# Editing a nanobody against a stress-response A/B barrel protein

The target is a bacterial stress-response A/B barrel domain-containing protein.

Target sequence: MIKHICMFTLKEDNREKNIIEFFERAEKLRELEIIKQFNIVRNAERTPVSNYDVALIFDFDTVETLEEYQKSQQHMEFGEFVSSIRIDRACIDYEI

Starting nanobody, numbered sequentially rather than by an antibody scheme: DVQLVESGGGLVQPGGSLRLSCAASGFTSSLKAMSWFRQAPGKEREFIGAILLYYGFAYYADSEKGRFTISRDNSKNTLYLQMNSLRPEDTAVYYCAAAKKYAAIEVSDFDYWGQGTLVTVSS

Co-folded model of the target and the binder:
């Protein structure tokens, strides 16, 4: 299985509003059956503000199903939204 | 359907504190956010803040300066508004609201409303 983790820092303007929109839109990704486990998280209160603001954590059965997700319309639409609100993106994929 | 019932309003002196409660009943599994609004005489309903029910974090109107805290009990059936350092300007009817979506800020985003509880801040 592959664990896919993507983290984002967000633009300062409307950050809280954009975080709740991030959660709303990311929840729609749960419709994709190829995602076996999925967590949407934000940086915890009273931890460093220099940390990433939000993250997505996915489990996929294979690299091929991860690639299928990345090419999906759902991911492309979500990615367009995230690109409009983010400053930086960091990702890691690892085997479990 | 969902029913929301606010309680805990009343008369309080300036500088005092008050905790409002909102009991939710009915088909609450469809709810994604719960919120507090207030309406002062002659004004529009004003968003105070909300909590995302599944994720458990709150967010507040840009104008809110940290005197008010939104929380809920572990059962997810009761929403609270803790109000500290109350001022006469906080006099309003306080409403509980609930939405079927997470990104809810405007009055039109909320599907269910309570009847409100009056808070009066006066000497």
């Amino acid at each position: 299985m592959i664990k896919h983790i993507c983290m984002f820092t967000l633009k300062e303007d409307n950050r809280e509003k954009n975080i709740i929109e991030f959660f709303e839109r990311a929840e729609k990704l749960r419709e994709l059956e190829i995602i076996k486990q999925f967590n949407i998280v934000r940086n915890a209160e009273r931890t460093p503000v220099s940390n990433y603001d939000v993250a997505l954590i996915f489990d996929f059965d294979t690299v091929e199903t991860l690639e299928e997700y990345q090419k999906s319309q759902q991911h492309m639409e979500f990615g367009e939204f995230v690109s409009s609100i983010r400053i930086d993106r960091a990702c890691i994929d690892y085997e479990i | 359907d969902v029913q929301l019932v606010e309680s805990g309003g009343g008369l309080v002196q300036p500088g005092g504190s008050l905790r409002l409660s909102c009991a939710a009943s009915g088909f609450t599994s469809s709810l994604k956010a719960m919120s507090w609004f207030r309406q002062a005489p002659g004004k529009e309903r004003e968003f105070i803040g909300a909590i995302l029910l599944y994720y458990g974090f709150a967010y507040y109107a840009d104008s809110e300066k940290g005197r008010f805290t939104i929380s809920r009990d572990n059962s997810k059936n009761t929403l609270y508004l803790q109000m500290n350092s109350l001022r006469p300007e906080d006099t309003a009817v306080y409403y509980c609201a609930a939405a079927k979506k997470y990104a809810a800020i405007e009055v039109s985003d909320f599907d269910y409303w309570g009847q409100g509880t009056l808070v009066t801040v006066s000497s």

All structures and binding effects here are computed predictions, not experimental measurements.

## Round 1: F57D

The starting nanobody is the first reference. Its F57, in CDR2, rests against target I19, F23 and R42. Following F57D, predicted affinity decreases. No reliable pose emerges, but aspartate probably suits the nonpolar I19 and F23 poorly.

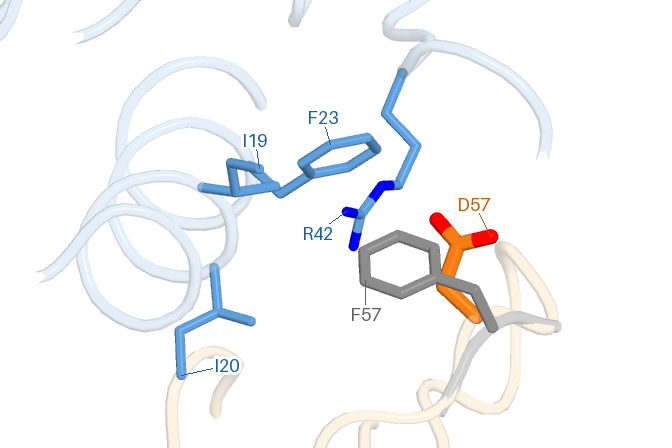
F57D overlaid on the reference pose, with the old side chain gray, the new one orange, and target I19, I20, F23 and R42 blue. These views use one predicted model apiece and draw its polar contacts as dashes; some don't hold up in repeat predictions, and the text doesn't count them.

## Round 2: Y59I and A103V

Binder Y59, in CDR2, touches target I20, while A103, in CDR3, meets target I20, E21 and E24. Per the model, Y59I with A103V probably lowers affinity. The binding geometry is uncertain. Either the lost ring or the bulkier valine could be responsible.

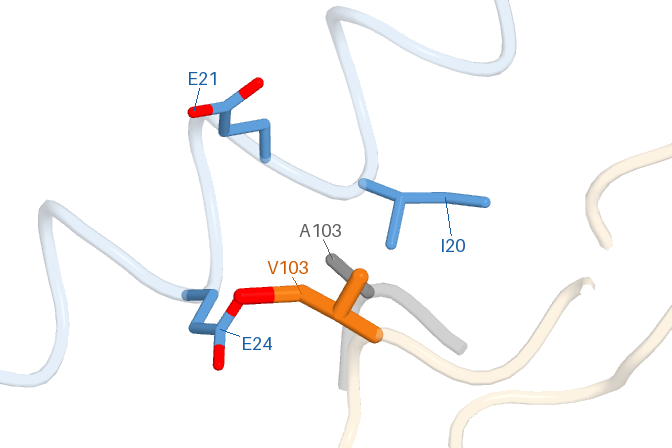
A103V beside target I20, E21 and E24.

## Round 3: F57E

F57E replaces the binder ring lying against target I19, F23 and R42 with glutamate. The prediction is a decline from the reference, with no dependable pose. Both acids now suggest that a possible charge pairing with R42 cannot replace nonpolar packing.

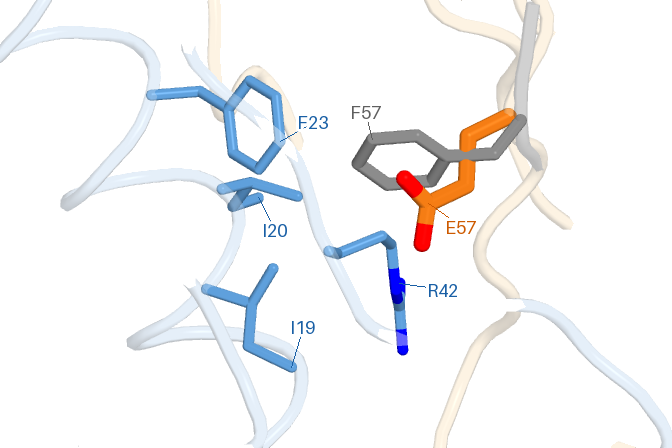
F57E overlaid on the reference pose, near target I19, I20, F23 and R42.

## Round 4: Y55R and Y59V

Binder Y55, in CDR2, contacts target F23, E27 and I40 and hydrogen-bonds to E27; binder Y59 meets target I20. Following Y55R and Y59V, computed affinity falls. The model cannot place this variant securely, and the effects of removing the two rings cannot be separated.

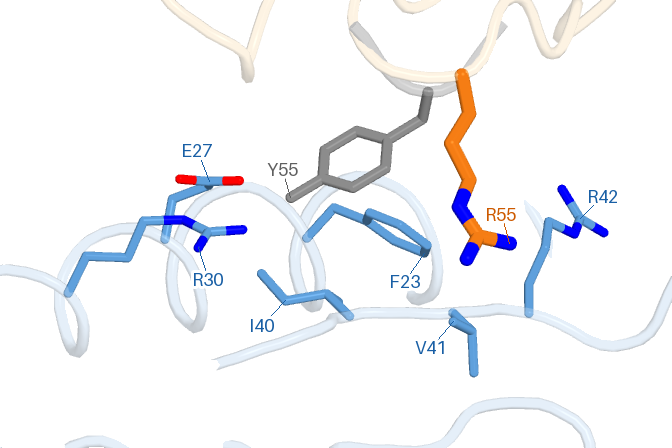
Y55R overlaid on the reference pose, near target F23, E27, R30 and I40.

## Round 5: Y102R

Binder Y102, in CDR3, lies against target E24 and E27, and its backbone hydrogen-bonds to E24. Per the model, Y102R probably weakens binding. No clear pose results. Nearby acids are apparently not enough to make arginine suitable here.

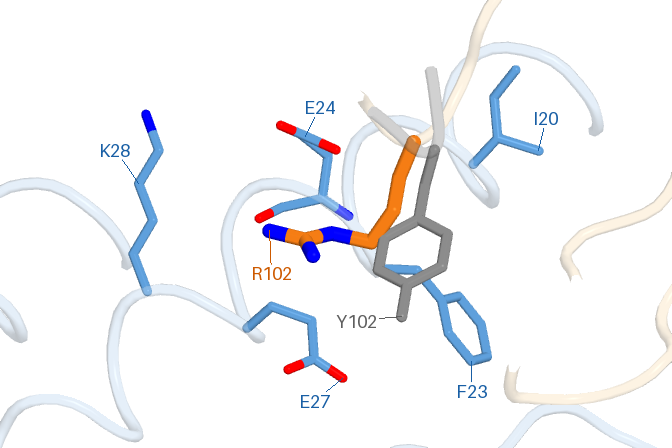
Y102R overlaid on the reference pose, near target F23, E24, E27 and K28.

## Round 6: Y55F

Y55F removes only the hydroxyl from the binder tyrosine that touches target F23 and I40 and hydrogen-bonds to E27. Predicted affinity falls below that of the reference. Although the new contacts are uncertain, so small an edit suggests that the hydroxyl's bond matters.

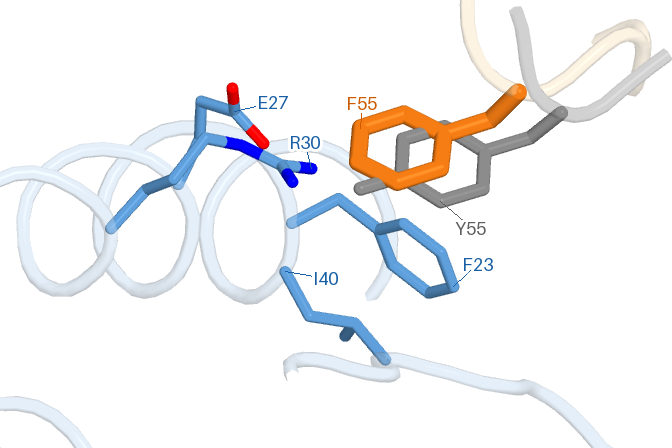
Y55F beside target F23, E27, R30 and I40.

## Round 7: I105F

Binder I105, in CDR3, sits against K17 and I20 on a target helix. Following I105F, predicted affinity increases greatly, and this variant becomes the reference.

F105 keeps the same partners, and its broad ring plausibly covers I20 and the hydrocarbon stem of K17 more fully. Elsewhere, binder L52 and F57 gain contact with target I20 as A103 loses it, and binder Y59 reaches target E16.

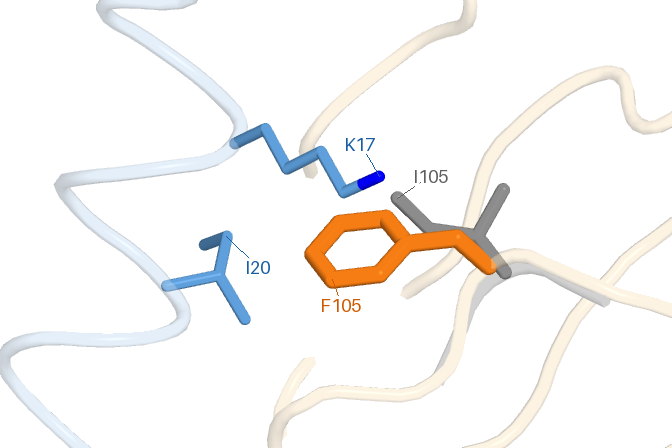
I105F beside target K17 and I20.

## Round 8: Y55P

Binder Y55 now rests on target F23 and I40, still hydrogen-bonded to E27. Per the model, Y55P lowers affinity sharply.

Proline retains only F23. Binder F57 loses target F23, and binder Y59 loses target E16. Binder Y54 gains a hydrogen bond to the target I40 backbone, while binder Y102 touches F23 and bonds to E27. These gains apparently cannot replace the ring and hydroxyl, and proline may also strain the loop.

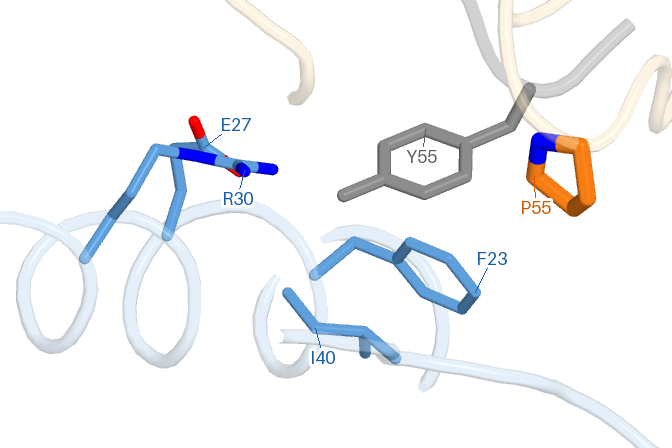
Y55P beside target F23, E27, R30 and I40.

## Round 9: Y102I

Y102I puts a branched aliphatic side chain where the binder's tyrosine meets target E24 and E27. The prediction is an improvement over the reference, so Y102I is carried forward with I105F.

I102 preserves those contacts and the backbone hydrogen bond to E24, and adds target F23, although binder L52 loses its packing against target I20. Nonpolar contact with F23 is a likely contributor to the gain.

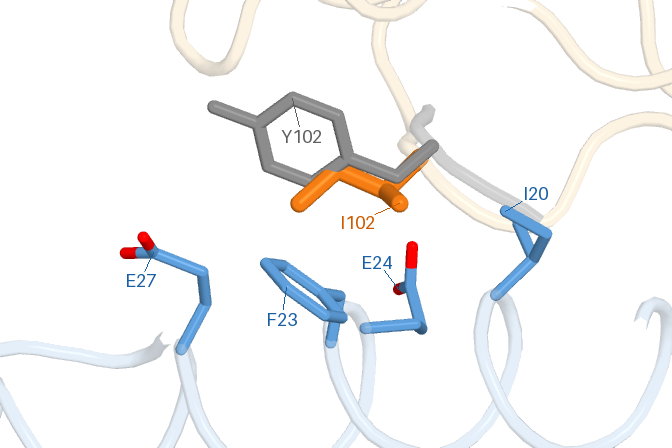
Y102I beside target I20, F23, E24 and E27.

## Round 10: I102L

Binder I102 touches target F23, E24 and E27. Following I102L, modelled affinity decreases. Leucine keeps those partners and the backbone bond, so the local contacts do not explain the drop. Binder Y55 does lose a hydrogen bond that it makes to target R30 in the reference, perhaps through a subtle change in fit.

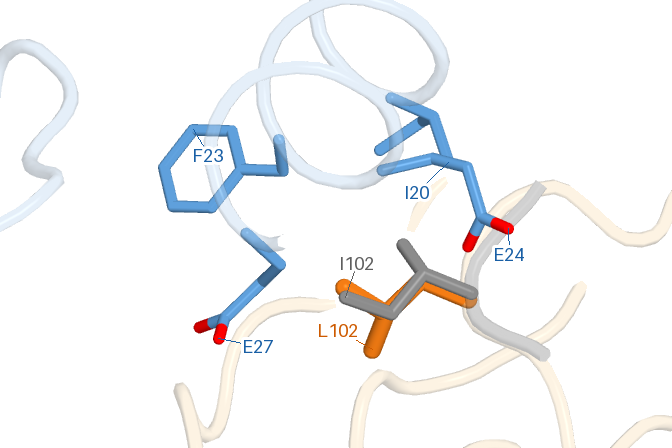
I102L beside target I20, F23, E24 and E27.

## Round 11: Y59D

Binder Y59 lies across target E16 and I20. Per the model, Y59D greatly reduces affinity, leaving no trustworthy pose. Aspartate probably both uncovers I20 and repels E16.

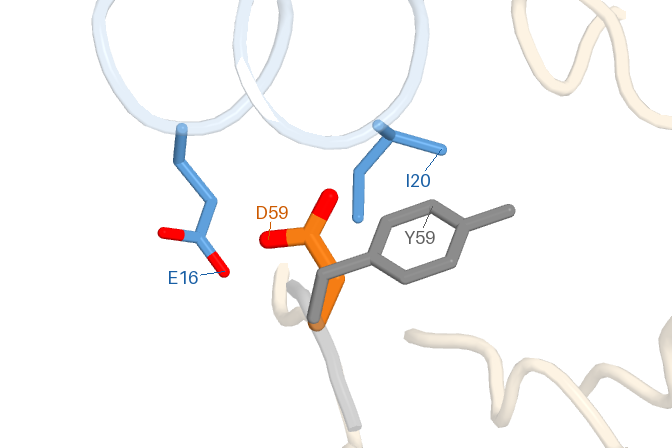
Y59D overlaid on the reference pose, near target E16 and I20.

## Round 12: Y55R

Y55R, now alone, replaces the binder tyrosine that contacts target F23 and I40 and hydrogen-bonds to E27 and R30. The prediction is a steep decline from the reference, with the pose unresolved. Arginine could pair with E27, but it lacks the aromatic ring and may be repelled by R30.

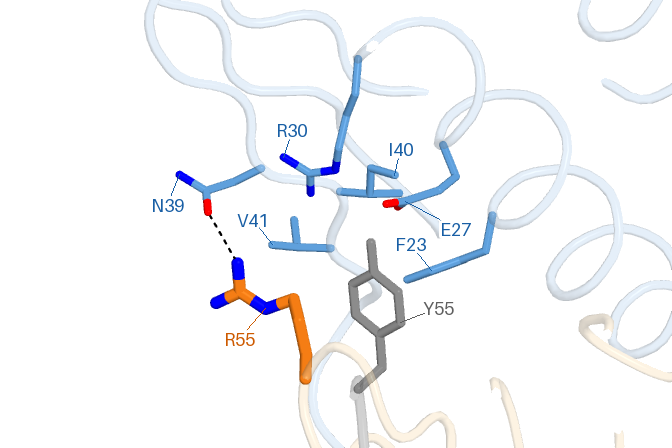
Y55R beside target F23, E27, R30 and I40.

## Round 13: A58Y

Binder A58, in CDR2, only grazes target E16. Following A58Y, predicted affinity decreases. Tyrosine merely brushes target E16 and R42. Binder L52 regains target I20, but binder Y55 loses its bond to target R30. The added bulk may disturb the loop while contributing little packing.

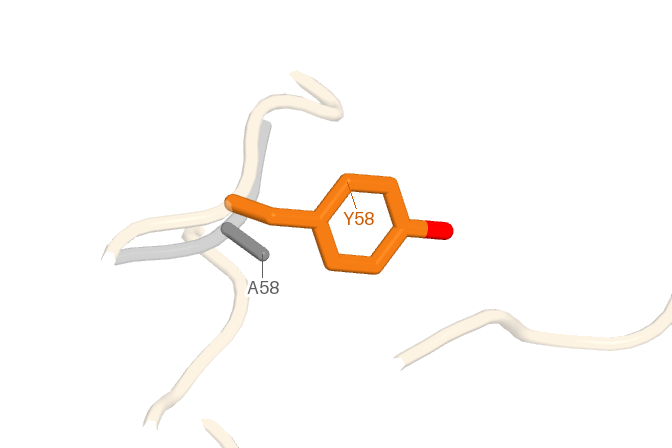
A58Y, with no target residue near enough to be drawn.

## Round 14: K101N and F105E

In the binder's CDR3, K101 has marginal contact with target E24, and F105 covers target K17 and I20. Per the model, K101N with F105E weakens binding severely. No settled pose emerges. Losing the ring is the likelier cause, although neither edit is tested alone.

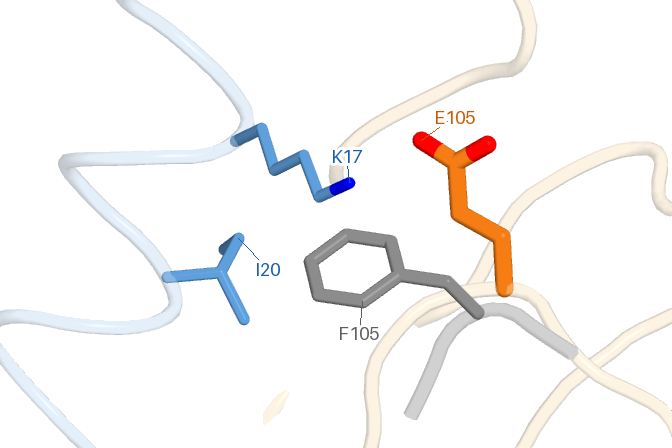
F105E beside target K17 and I20.

## Round 15: L52W and Y59G

L52W enlarges a CDR2 residue that skims target I20, while Y59G removes the binder ring lying on target E16 and I20. Computed affinity declines from the reference.

W52 takes over contact with E16 and I20, and the binder shifts. Its F105 reaches E16 and its E106 forms a salt bridge with target K17, but its Y55 loses packing against target E27 and hydrogen bonds to E27 and R30. The shift seems to cost more than it gains.

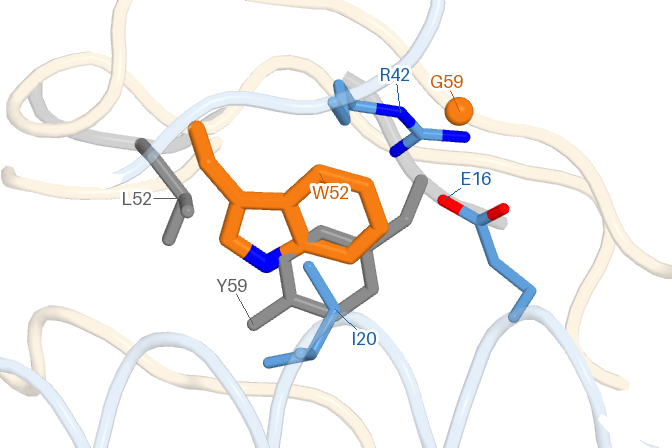
L52W and Y59G beside target E16, I20 and R42.

## Round 16: I102Y and A103R

Binder I102 contacts target F23, E24 and E27, and binder A103 contacts target E21 and E24. Both hydrogen-bond to E24 through their backbones. Following I102Y and A103R, predicted affinity drops sharply.

The backbone bonds survive, and R103 adds contact with target I20 and a salt bridge to E21, but position 102 loses F23. Reversing round 9 probably explains part of the drop; arginine's own effect is not isolated.

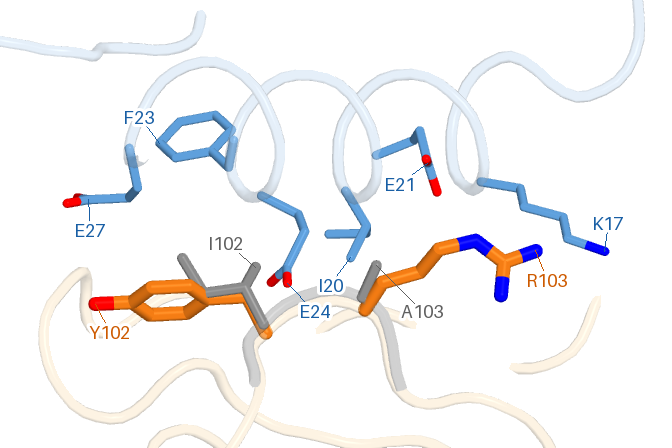
I102Y and A103R beside target I20, E21, F23, E24 and E27.

## Round 17: L31I and Y59F

Binder L31, in CDR1, makes no consistent target contact, while Y59 rests on target E16 and I20. Per the model, L31I with Y59F probably boosts affinity, and both edits enter the reference.

I31 also lacks a steady partner, F59 keeps E16 and I20, and binder Y55 loses its bond to target R30. These contacts do not explain the gain, and neither edit can be credited alone. The hydroxyl at 59 and the R30 bond both appear dispensable.

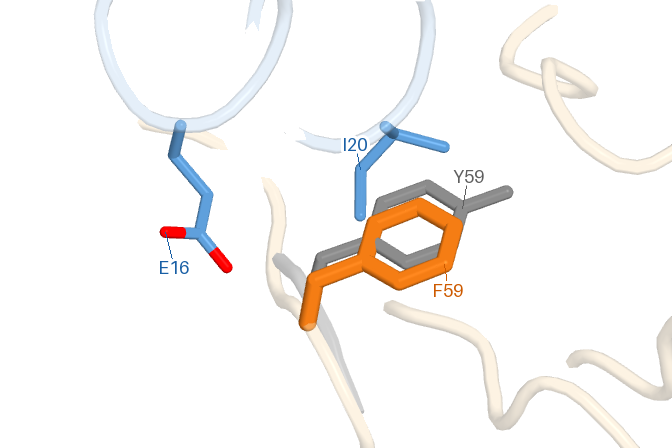
Y59F beside target E16 and I20.

## Round 18: F57Q and I102H

F57Q replaces the binder ring against target I20, F23 and R42, and I102H replaces the side chain against target F23 and E24. The prediction is a large decline from the reference, without a reliable pose. Both edits put polar groups beside F23, which probably prefers nonpolar neighbours.

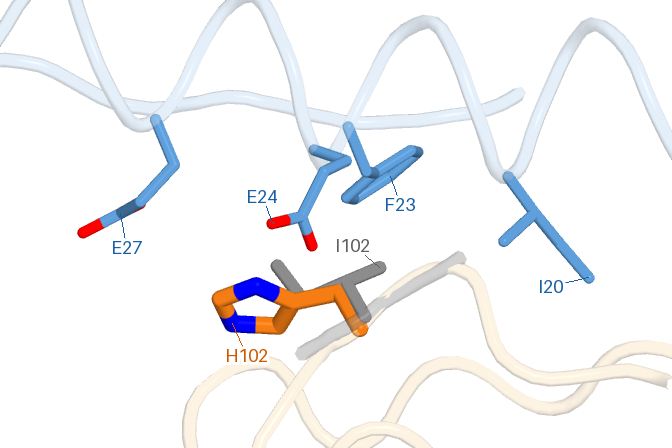
I102H beside target I20, F23, E24 and E27.

## Round 19: K101R

Binder K101 only just reaches target E24. Following K101R, predicted affinity is roughly maintained, and the reference stays unchanged. R101 forms a salt bridge with E24, whose benefit may be offset by the cost of shedding water and ordering a flexible side chain.

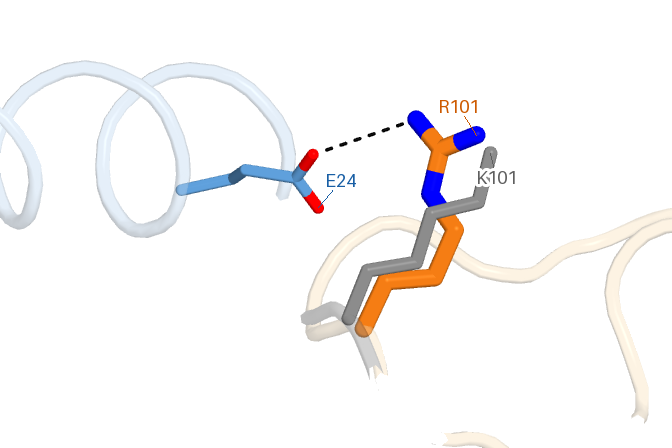
K101R beside target E24.

## What this target wants from a binder

The best design carries L31I, Y59F, Y102I and I105F. Its interface is modelled with confidence, and its predicted affinity is far above that of the starting nanobody.

Final sequence: DVQLVESGGGLVQPGGSLRLSCAASGFTSSIKAMSWFRQAPGKEREFIGAILLYYGFAFYADSEKGRFTISRDNSKNTLYLQMNSLRPEDTAVYYCAAAKKIAAFEVSDFDYWGQGTLVTVSS

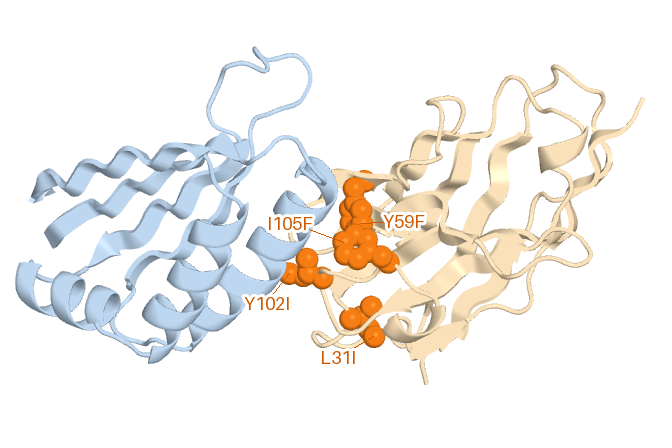
The final complex, with the target pale blue, the binder pale orange, and side chains that differ from the start as orange spheres.

The predictions favor nonpolar coverage of the target helix around I20 and F23, supported by hydrogen bonds to its E24 and E27. In the binder's CDR2, they favor tyrosine at 55, whose ring meets target F23 and I40 while its hydroxyl bonds to E27, and phenylalanine at 57 and 59. In CDR3, they favor isoleucine at 102 over leucine or tyrosine, and phenylalanine at 105 against target K17 and I20. The backbones of 102 and 103 hold target E24. Alanine remains at 103, though its alternatives appear only in paired edits.

The predictions disfavor acids in place of the interface rings, arginine at 55 or 102, extra bulk at 58, and removal of the Y55 hydroxyl. Although the site is rich in charged residues, no variant that adds a salt bridge improves predicted affinity, so well-fitted nonpolar side chains appear to matter more than additional charge pairs.